# Designing a minibinder against a DUF4440 domain

This site asks a binder to handle greasy and charged chemistry side by side. Leucines, prolines, methionines and aromatic rings offer surface to bury, but acids and arginines lie among them, and covering those groups without supplying polar partners is costly. The target is a DUF4440 domain-containing protein from Bacilli.

Target sequence: MIDYEILHLKNEYRVNGDYIKVLHPDFREIGASGRMTTMSDYHGLKLPPSDLEVLDYKVTELSEGCRLSTYTLVDKMDGRKTNRSSIWVTYDNDWKMIFHQGTVVN

Starting binder: SFAEELARLTNKQLIRVYTVAMTEYLAKKKRVEEAEAAGEEAPPELKAEVERLRRKLRVITRAYYANGIDPFGDGLNQ

Backbone model:
Amino acid sequence: MIDYEILHLKNEYRVNGDYIKVLHPDFREIGASGRMTTMSDYHGLKLPPSDLEVLDYKVTELSEGCRLSTYTLVDKMDGRKTNRSSIWVTYDNDWKMIFHQGTVVN
Amino acid sequence: SFAEELARLTNKQLIRVYTVAMTEYLAKKKRVEEAEAAGEEAPPELKAEVERLRRKLRVITRAYYANGIDPFGDGLNQ
């Protein structure tokens, strides 16, 4: 799963909008701000570049074709940490992220 | 101050400031890393510029997060 998670974080995929290819059509997110977002919020959206580090990446198979990933994301500019979770499902013969949540680490 | 100027920006304006600064920083950081991987010394002025941009980006990034913007795109359409 980490190769799929990393695609959403790679700057070339972020700035050209290709990150959306790893998202399930029914994707939902609870952002670190507490805001709920959906796939329609990302349609046509290009993301700013970033300098991020993934720590302690773990995957659990919840059932056939359904996996939970958890990790810590560090912003290398100011040291801000968030704990992240993603739910990945098989879709169209590939893995798609159907859910993401970020929580600020104090 | 720079921080006070950033605090007056809309999220869209702040994201643009961040994007410009981060893009320049990443390109220059890559040039330094490539020189070092080749066993060479990167130009001192290039290294100094990378450090200047990093310090600038720390301030921008804090404003970014204070406005509820997140690397995963939360707040980008505000």
């Amino acid at each position: 799963m980490i190769d799929y998670e990393i695609l959403h974080l790679k700057n070339e995929y972020r700035v050209n909008g290709d990150y959306i290819k790893v998202l399930h059509p029914d994707f939902r997110e609870i952002g670190a701000s507490g805001r709920m977002t959906t796939m329609s919020d990302y349609h046509g959206l290009k993301l700013p570049p970033s300098d991020l580090e993934v720590l302690d990446y773990k995957v659990t198979e919840l059932s056939e074709g359904c996996r939970l990933s958890t990790y810590t994301l560090v912003d290398k500019m100011d040291g801000r940490k968030t704990n992240r979770s993603s739910i990945w499902v098989t879709y169209d013969n590939d893995w798609k992220m159907i859910f993401h949540q970020g929580t600020v680490v104090n | 101050s720079f921080a006070e100027e950033l605090a007056r920006l809309t999220n869209k304006q702040l994201i643009r400031v961040y994007t410009v600064a981060m893009t320049e920083y990443l390109a220059k950081k890559k040039r330094v890393e490539e020189a070092e991987a080749a066993g060479e010394e990167a130009p001192p002025e290039l290294k100094a510029e990378v450090e200047r941009l990093r310090r600038k980006l720390r301030v921008i990034t804090r404003a970014y997060y204070a406005n509820g913007i997140d690397p995963f795109g939360d707040g980008l359409n505000q």

No binding measurements enter this document; every structure and effect is predicted. The 78-residue binder meets the target with its second and third helices and a C-terminal loop. Substitutions always refer to the binder, and each mutant is made from and compared with the incumbent, the best design so far.

## Y65W

Q: How does the Y65W mutant bind compared with the incumbent?

A: It is predicted to bind more weakly. Y65, in helix 3, hydrogen-bonds to target D75 and rests against target D75, D78 and R80. Tryptophan keeps R80 and reaches target A32 and T82, but leaves both acids, while binder D70 loses its salt bridge to R80. The larger ring probably suits this polar patch less well.

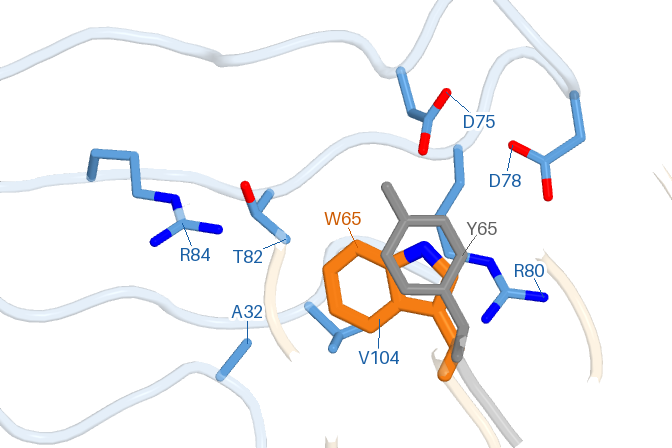
Y65W near target A32, D75, D78, R80 and T82, with the old side chain gray, the new one orange and target residues blue. Dashes in these pictures mark polar contacts in a single prediction; the description keeps to bonds found in a majority of the models.

## Y64H

Q: Should Y64H be avoided?

A: Yes, predicted binding drops. Y64, in helix 3, only grazes target P48, and histidine finds no lasting partner. The binder nevertheless shifts, losing the hydrogen bond from its Y18 to the target P49 backbone and the packing of its T61 on target M77 and D78. The local contacts do not explain the movement.

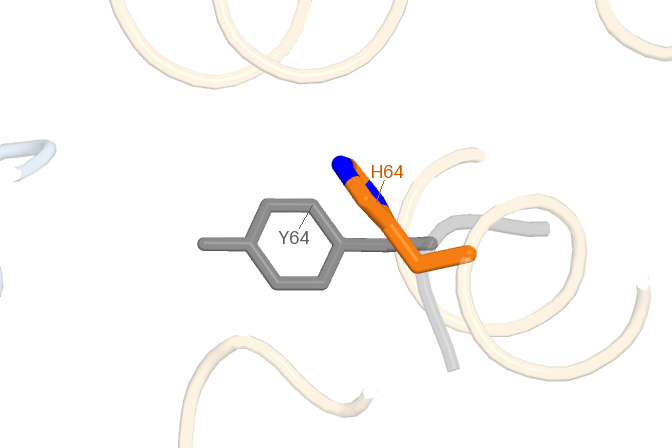
Y64H, with the old binder laid onto the new pose and no target residue near enough to draw.

## Y25Q, K29P and T61R

Q: How does binding shift, if at all, with Y25Q, K29P and T61R?

A: It shifts sharply downward in the prediction, and no reliable pose emerges. In the incumbent, Y25 in helix 2 and T61 in helix 3 lie against target M77, and K29 pairs with target D51. Proline removes that charge and may break helix 2, while the other substitutions could disturb the cover over M77. Their shares cannot be separated.

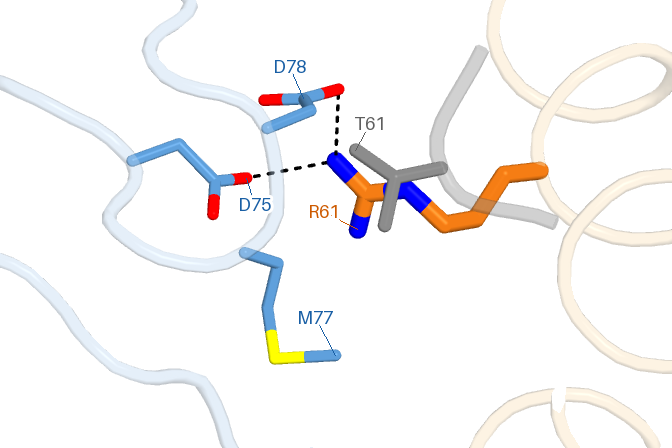
T61R with target D75, M77 and D78.

## G68T

Q: Will G68T let the binder engage the target more strongly?

A: No, less strongly, according to the prediction. G68, in the loop after helix 3, brushes target S33 and R35; threonine holds no steady contact. The pose moves, taking binder M22 and Y25 off target M77. Glycine may permit a backbone turn that a branched residue resists.

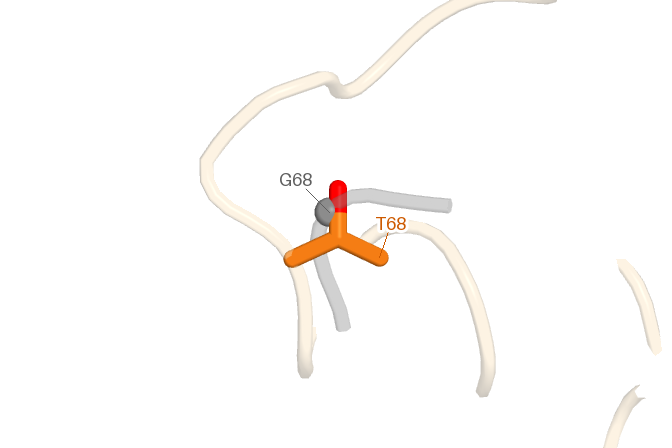
G68T, with the old binder laid onto the new pose and no target residue within drawing range.

## L26E, R62Y and Y65D

Q: If L26E, R62Y and Y65D were adopted, would they be worth keeping?

A: No, predicted binding declines steeply, leaving no trustworthy pose. L26 in helix 2 lies against target D51, R62 in helix 3 against target D78, and Y65 against target D75 and D78. The mutant puts acids beside acids and removes a positive charge, so repulsion is plausible, though no single substitution can be blamed.

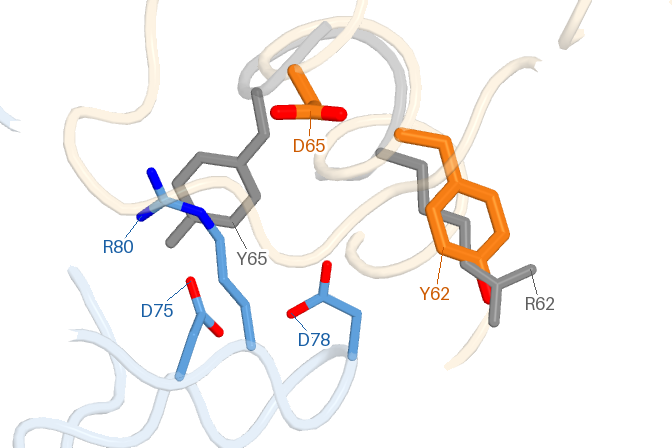
Y65D and R62Y laid onto the earlier design's pose, with target D75, D78 and R80.

## L76V

Q: Is the L76V mutant a stronger or weaker binder than the incumbent?

A: Stronger, by prediction. In the loop, valine covers the same target L45, L47 and P48 as leucine. The differences lie nearby: binder F72 trades target L9, Y42 and R84 for F27 and E29, and binder D70 meets target A32. The shorter side chain may let the loop settle better. L76V is carried forward.

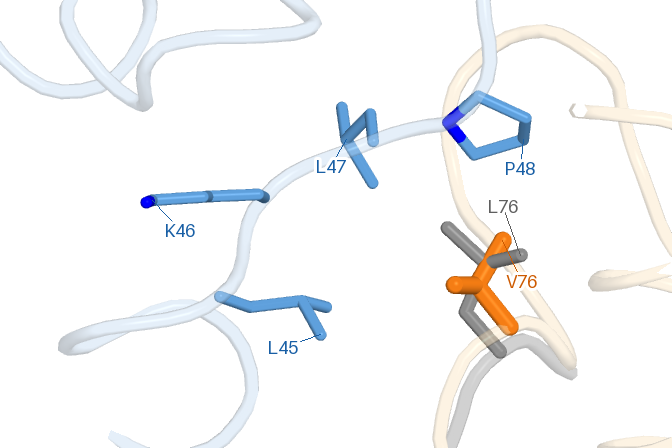
L76V beside target L45, L47 and P48.

## I15W

Q: How does the I15W mutant compare with the incumbent?

A: It is expected to bind more weakly. I15, in helix 2, hardly reaches target P48, whereas tryptophan packs against target L47 and P48. However, binder V76 loses P48 and binder F72 loses target M97. The large ring seems to compete for surface the loop already uses.

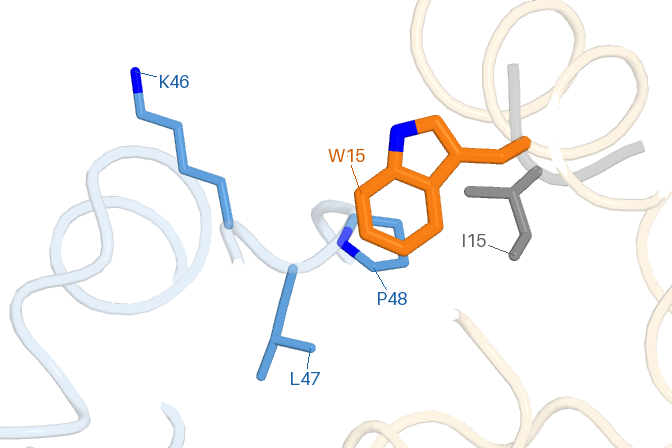
I15W beside target K46, L47 and P48.

## Y25F, R62K and V76L

Q: Should the combination of Y25F, R62K and V76L be avoided?

A: Yes, modelled binding falls. F25 still covers target M77, and L76 touches the same residues as valine. K62 gives up arginine's faint contact with target D78, and binder R54 and R58 lose their holds on target K76 and D78, respectively. Undoing L76V may contribute, but this mutant does not isolate it.

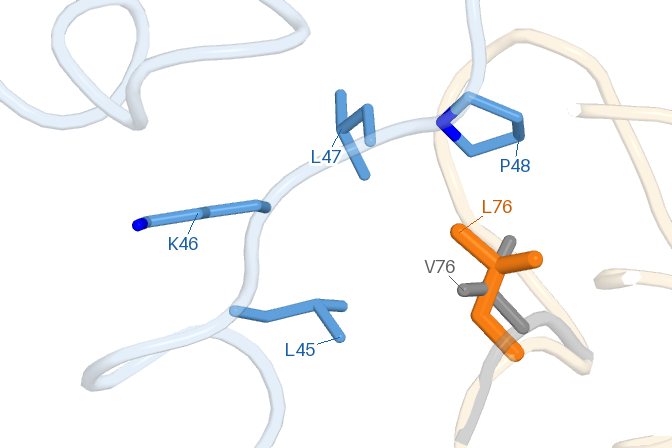
V76L beside target L45, L47 and P48.

## T19V, P71H and N77E

Q: Do T19V, P71H and N77E shift binding?

A: Predicted binding stays about level. In helix 2, V19 adds target P48 to threonine's contact with P49. In the loop, H71 repeats proline's backbone hydrogen bond to target R14 and its packing on target L52, while E77 touches target L45 as asparagine does. Opposing effects could be hidden here. The incumbent stays.

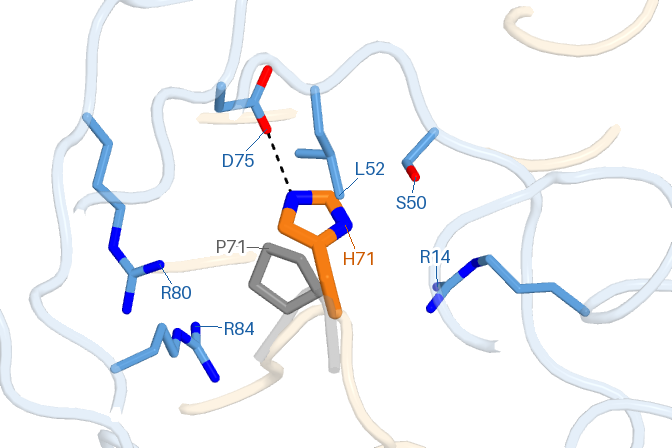
P71H with target R14, L52, D75, R80 and R84.

## K28L, K29R and P71H

Q: Will K28L, K29R and P71H strengthen engagement of the target?

A: Yes, engagement is predicted to be stronger. Position 28, in helix 2, has no lasting target contact with either side chain. R29 keeps the salt bridge to target D51 without lysine's close approach to the like-charged target K76. H71 retains its earlier partners, now also packing on target L73 and R84 and hydrogen-bonding to R84.

Both the charge placement and the histidine could help, but neither is tested alone, and the previous mutant carries P71H without a net gain. All three substitutions are carried forward.

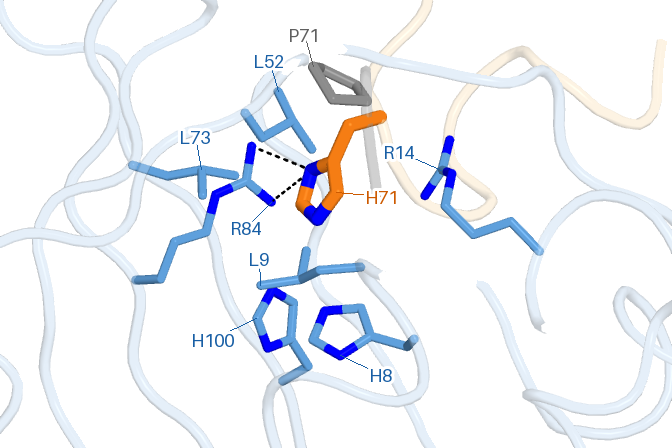
P71H with target R14, L52, L73 and R84.

## D74S

Q: Would D74S be worth keeping?

A: No, computed binding declines. D74, in the loop, forms a salt bridge with target R35 and hydrogen-bonds to target S33 and the backbone of A32 and S33. Serine touches R35 and bonds to target E29, but gives up that network. The carboxylate probably anchors the loop in a way a neutral hydroxyl cannot.

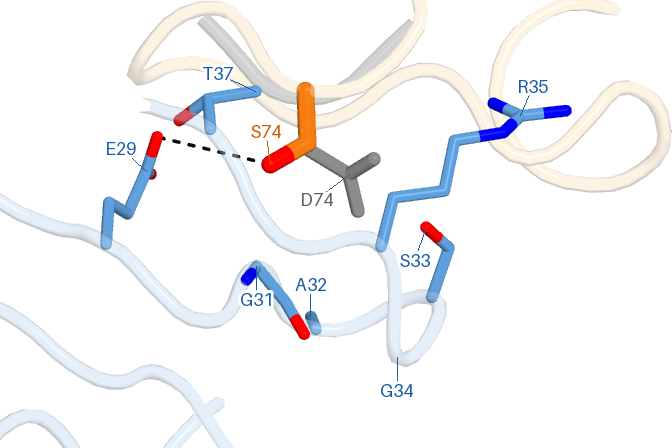
D74S among target E29, A32, S33 and R35.

## V20E, A66D and D74S

Q: Is the mutant with V20E, A66D and D74S stronger or weaker than the incumbent?

A: Weaker, in the prediction. Positions 20 and 66, in helices 2 and 3, have no steady target partners before or after. S74 bonds to target E29 and the G31 backbone, again without the R35 salt bridge. D74S is unfavorable alone, and the added acids do not rescue it.

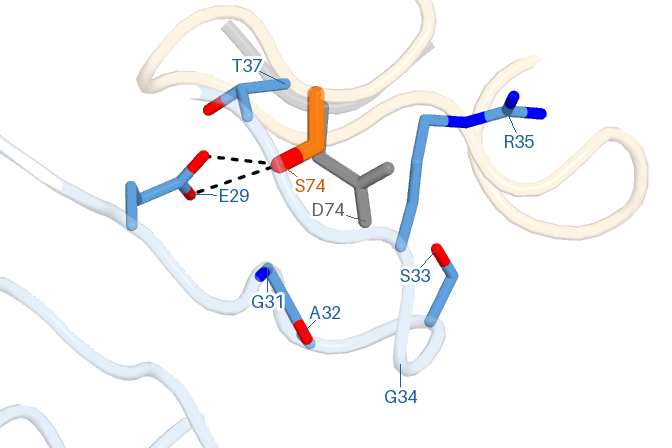
D74S among target E29, G31, S33 and R35.

## T19V

Q: How does the T19V mutant bind relative to the incumbent?

A: It is predicted to bind about equally well. Valine keeps target P49 and adds P48, while binder D70 loses a hydrogen bond to the target A32 backbone. The two side chains have similar shapes, and shape may matter more than a hydroxyl against these prolines. T19 stays.

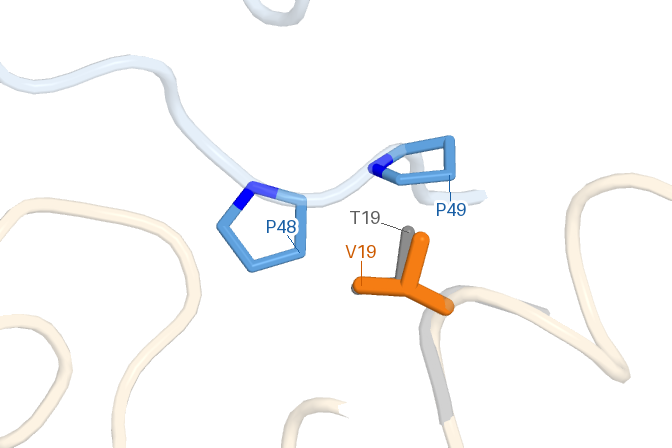
T19V against target P48 and P49.

## R54E, D70F and F72I

Q: Should R54E, D70F and F72I be avoided together?

A: Yes, predicted binding plunges. R54, in helix 3, hydrogen-bonds to the backbone of target K76 and M77; glutamate merely skims M77. In the loop, F70 packs on target A32, S33 and V104 but forfeits the salt bridges to target R80 and R84. F72 sits among target H8, Y19, F27, E29, Y42, L47 and H100, whereas isoleucine reaches only target H8 and L9. Any of these losses could matter.

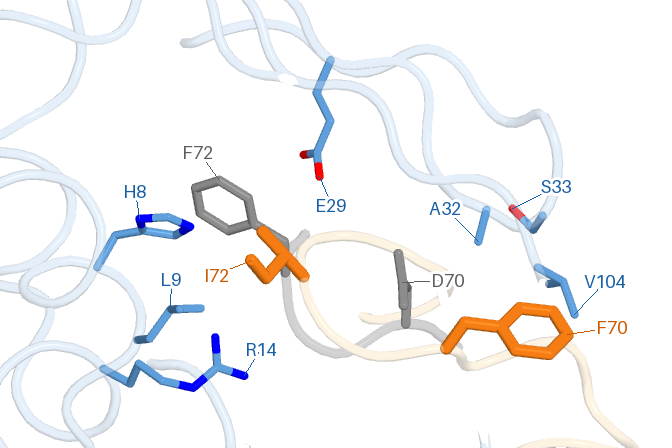
F72I and D70F with target H8, L9, A32, S33 and V104.

## N77E

Q: Which way, if any, does N77E shift binding?

A: Downward, as modelled. In this incumbent, loop residue N77 hydrogen-bonds to target D41. Glutamate loses that bond and only brushes target L45, and binder F72 slips off target Y19 and L47. An acid probably suits D41 poorly. The earlier, neutral mutant containing N77E starts from a design without this bond, which may explain the difference.

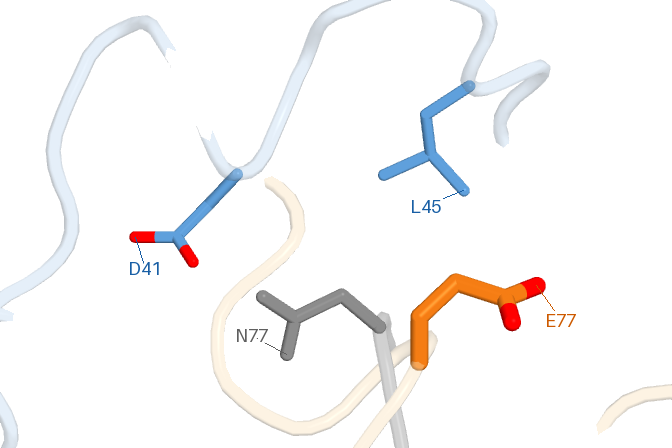
N77E near target D41 and L45.

## Y65H

Q: Will Y65H let the binder hold the target more strongly?

A: Yes, more strongly, the prediction says. Histidine keeps tyrosine's hydrogen bond to target D75 and its packing on target D75 and R80, and now also hydrogen-bonds to target D78, although binder R58 leaves D78. A compact polar ring apparently fits these acids well, consistent with the poorer results for tryptophan and the mutant containing aspartate. Y65H is carried forward.

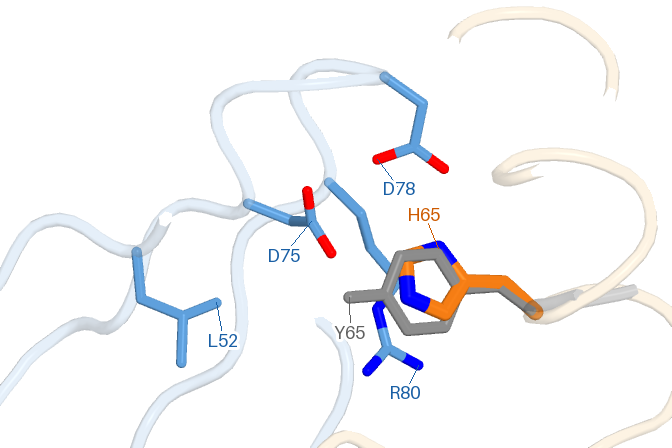
Y65H with target D75, D78 and R80.

## Y64V

Q: If Y64V were adopted, would it be worth keeping?

A: Not especially; predicted binding barely changes. Valine loses tyrosine's glancing contact with target P48, and other contacts hold. Tyrosine thus seems dispensable, so its removal alone is unlikely to explain the Y64H result. Y64 stays.

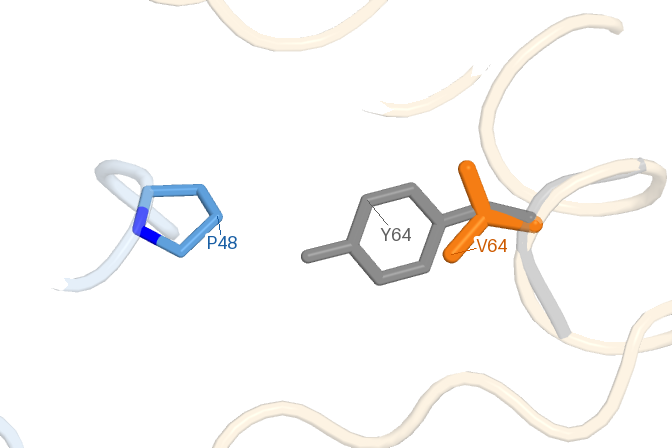
Y64V near target P48.

## What this target wants

The best design carries K28L, K29R, Y65H, P71H and L76V. It is predicted to bind far better than the start, with a confidently modelled interface.

Final binder: SFAEELARLTNKQLIRVYTVAMTEYLALRKRVEEAEAAGEEAPPELKAEVERLRRKLRVITRAYHANGIDHFGDGVNQ

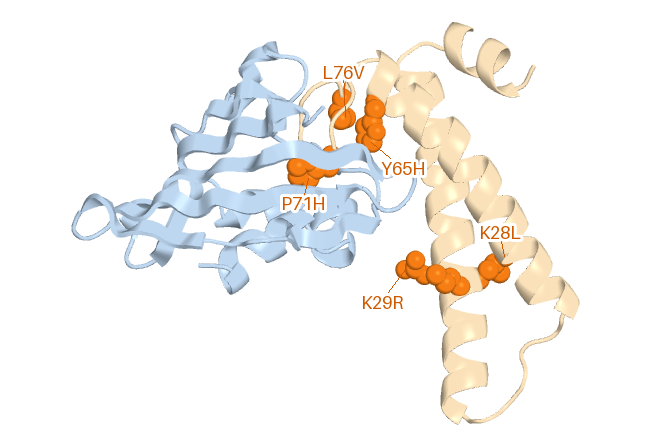
The final complex, with the target pale blue, the binder pale orange and side chains that differ from the start as orange spheres.

On the helices, the predictions favor histidine at binder position 65, facing target D75 and D78. The best design also covers target P48, P49 and M77 with binder Y18, T19, M22, Y25, L57 and T61, pairs binder R29 with target D51, and bonds binder R54 to the target backbone.

In the binder's loop, they favor glycine at 68, aspartate at 74 for target S33 and R35, valine over leucine at 76, and asparagine over glutamate at 77. Binder D70 and H71 by target R84, and the F72 ring in its largely aromatic pocket, also appear worth preserving, though they are changed only in combinations.

The predictions disfavor tryptophan at binder positions 15 and 65, histidine at 64 and, less certainly, proline within helix 2 or new acids facing the target's aspartates.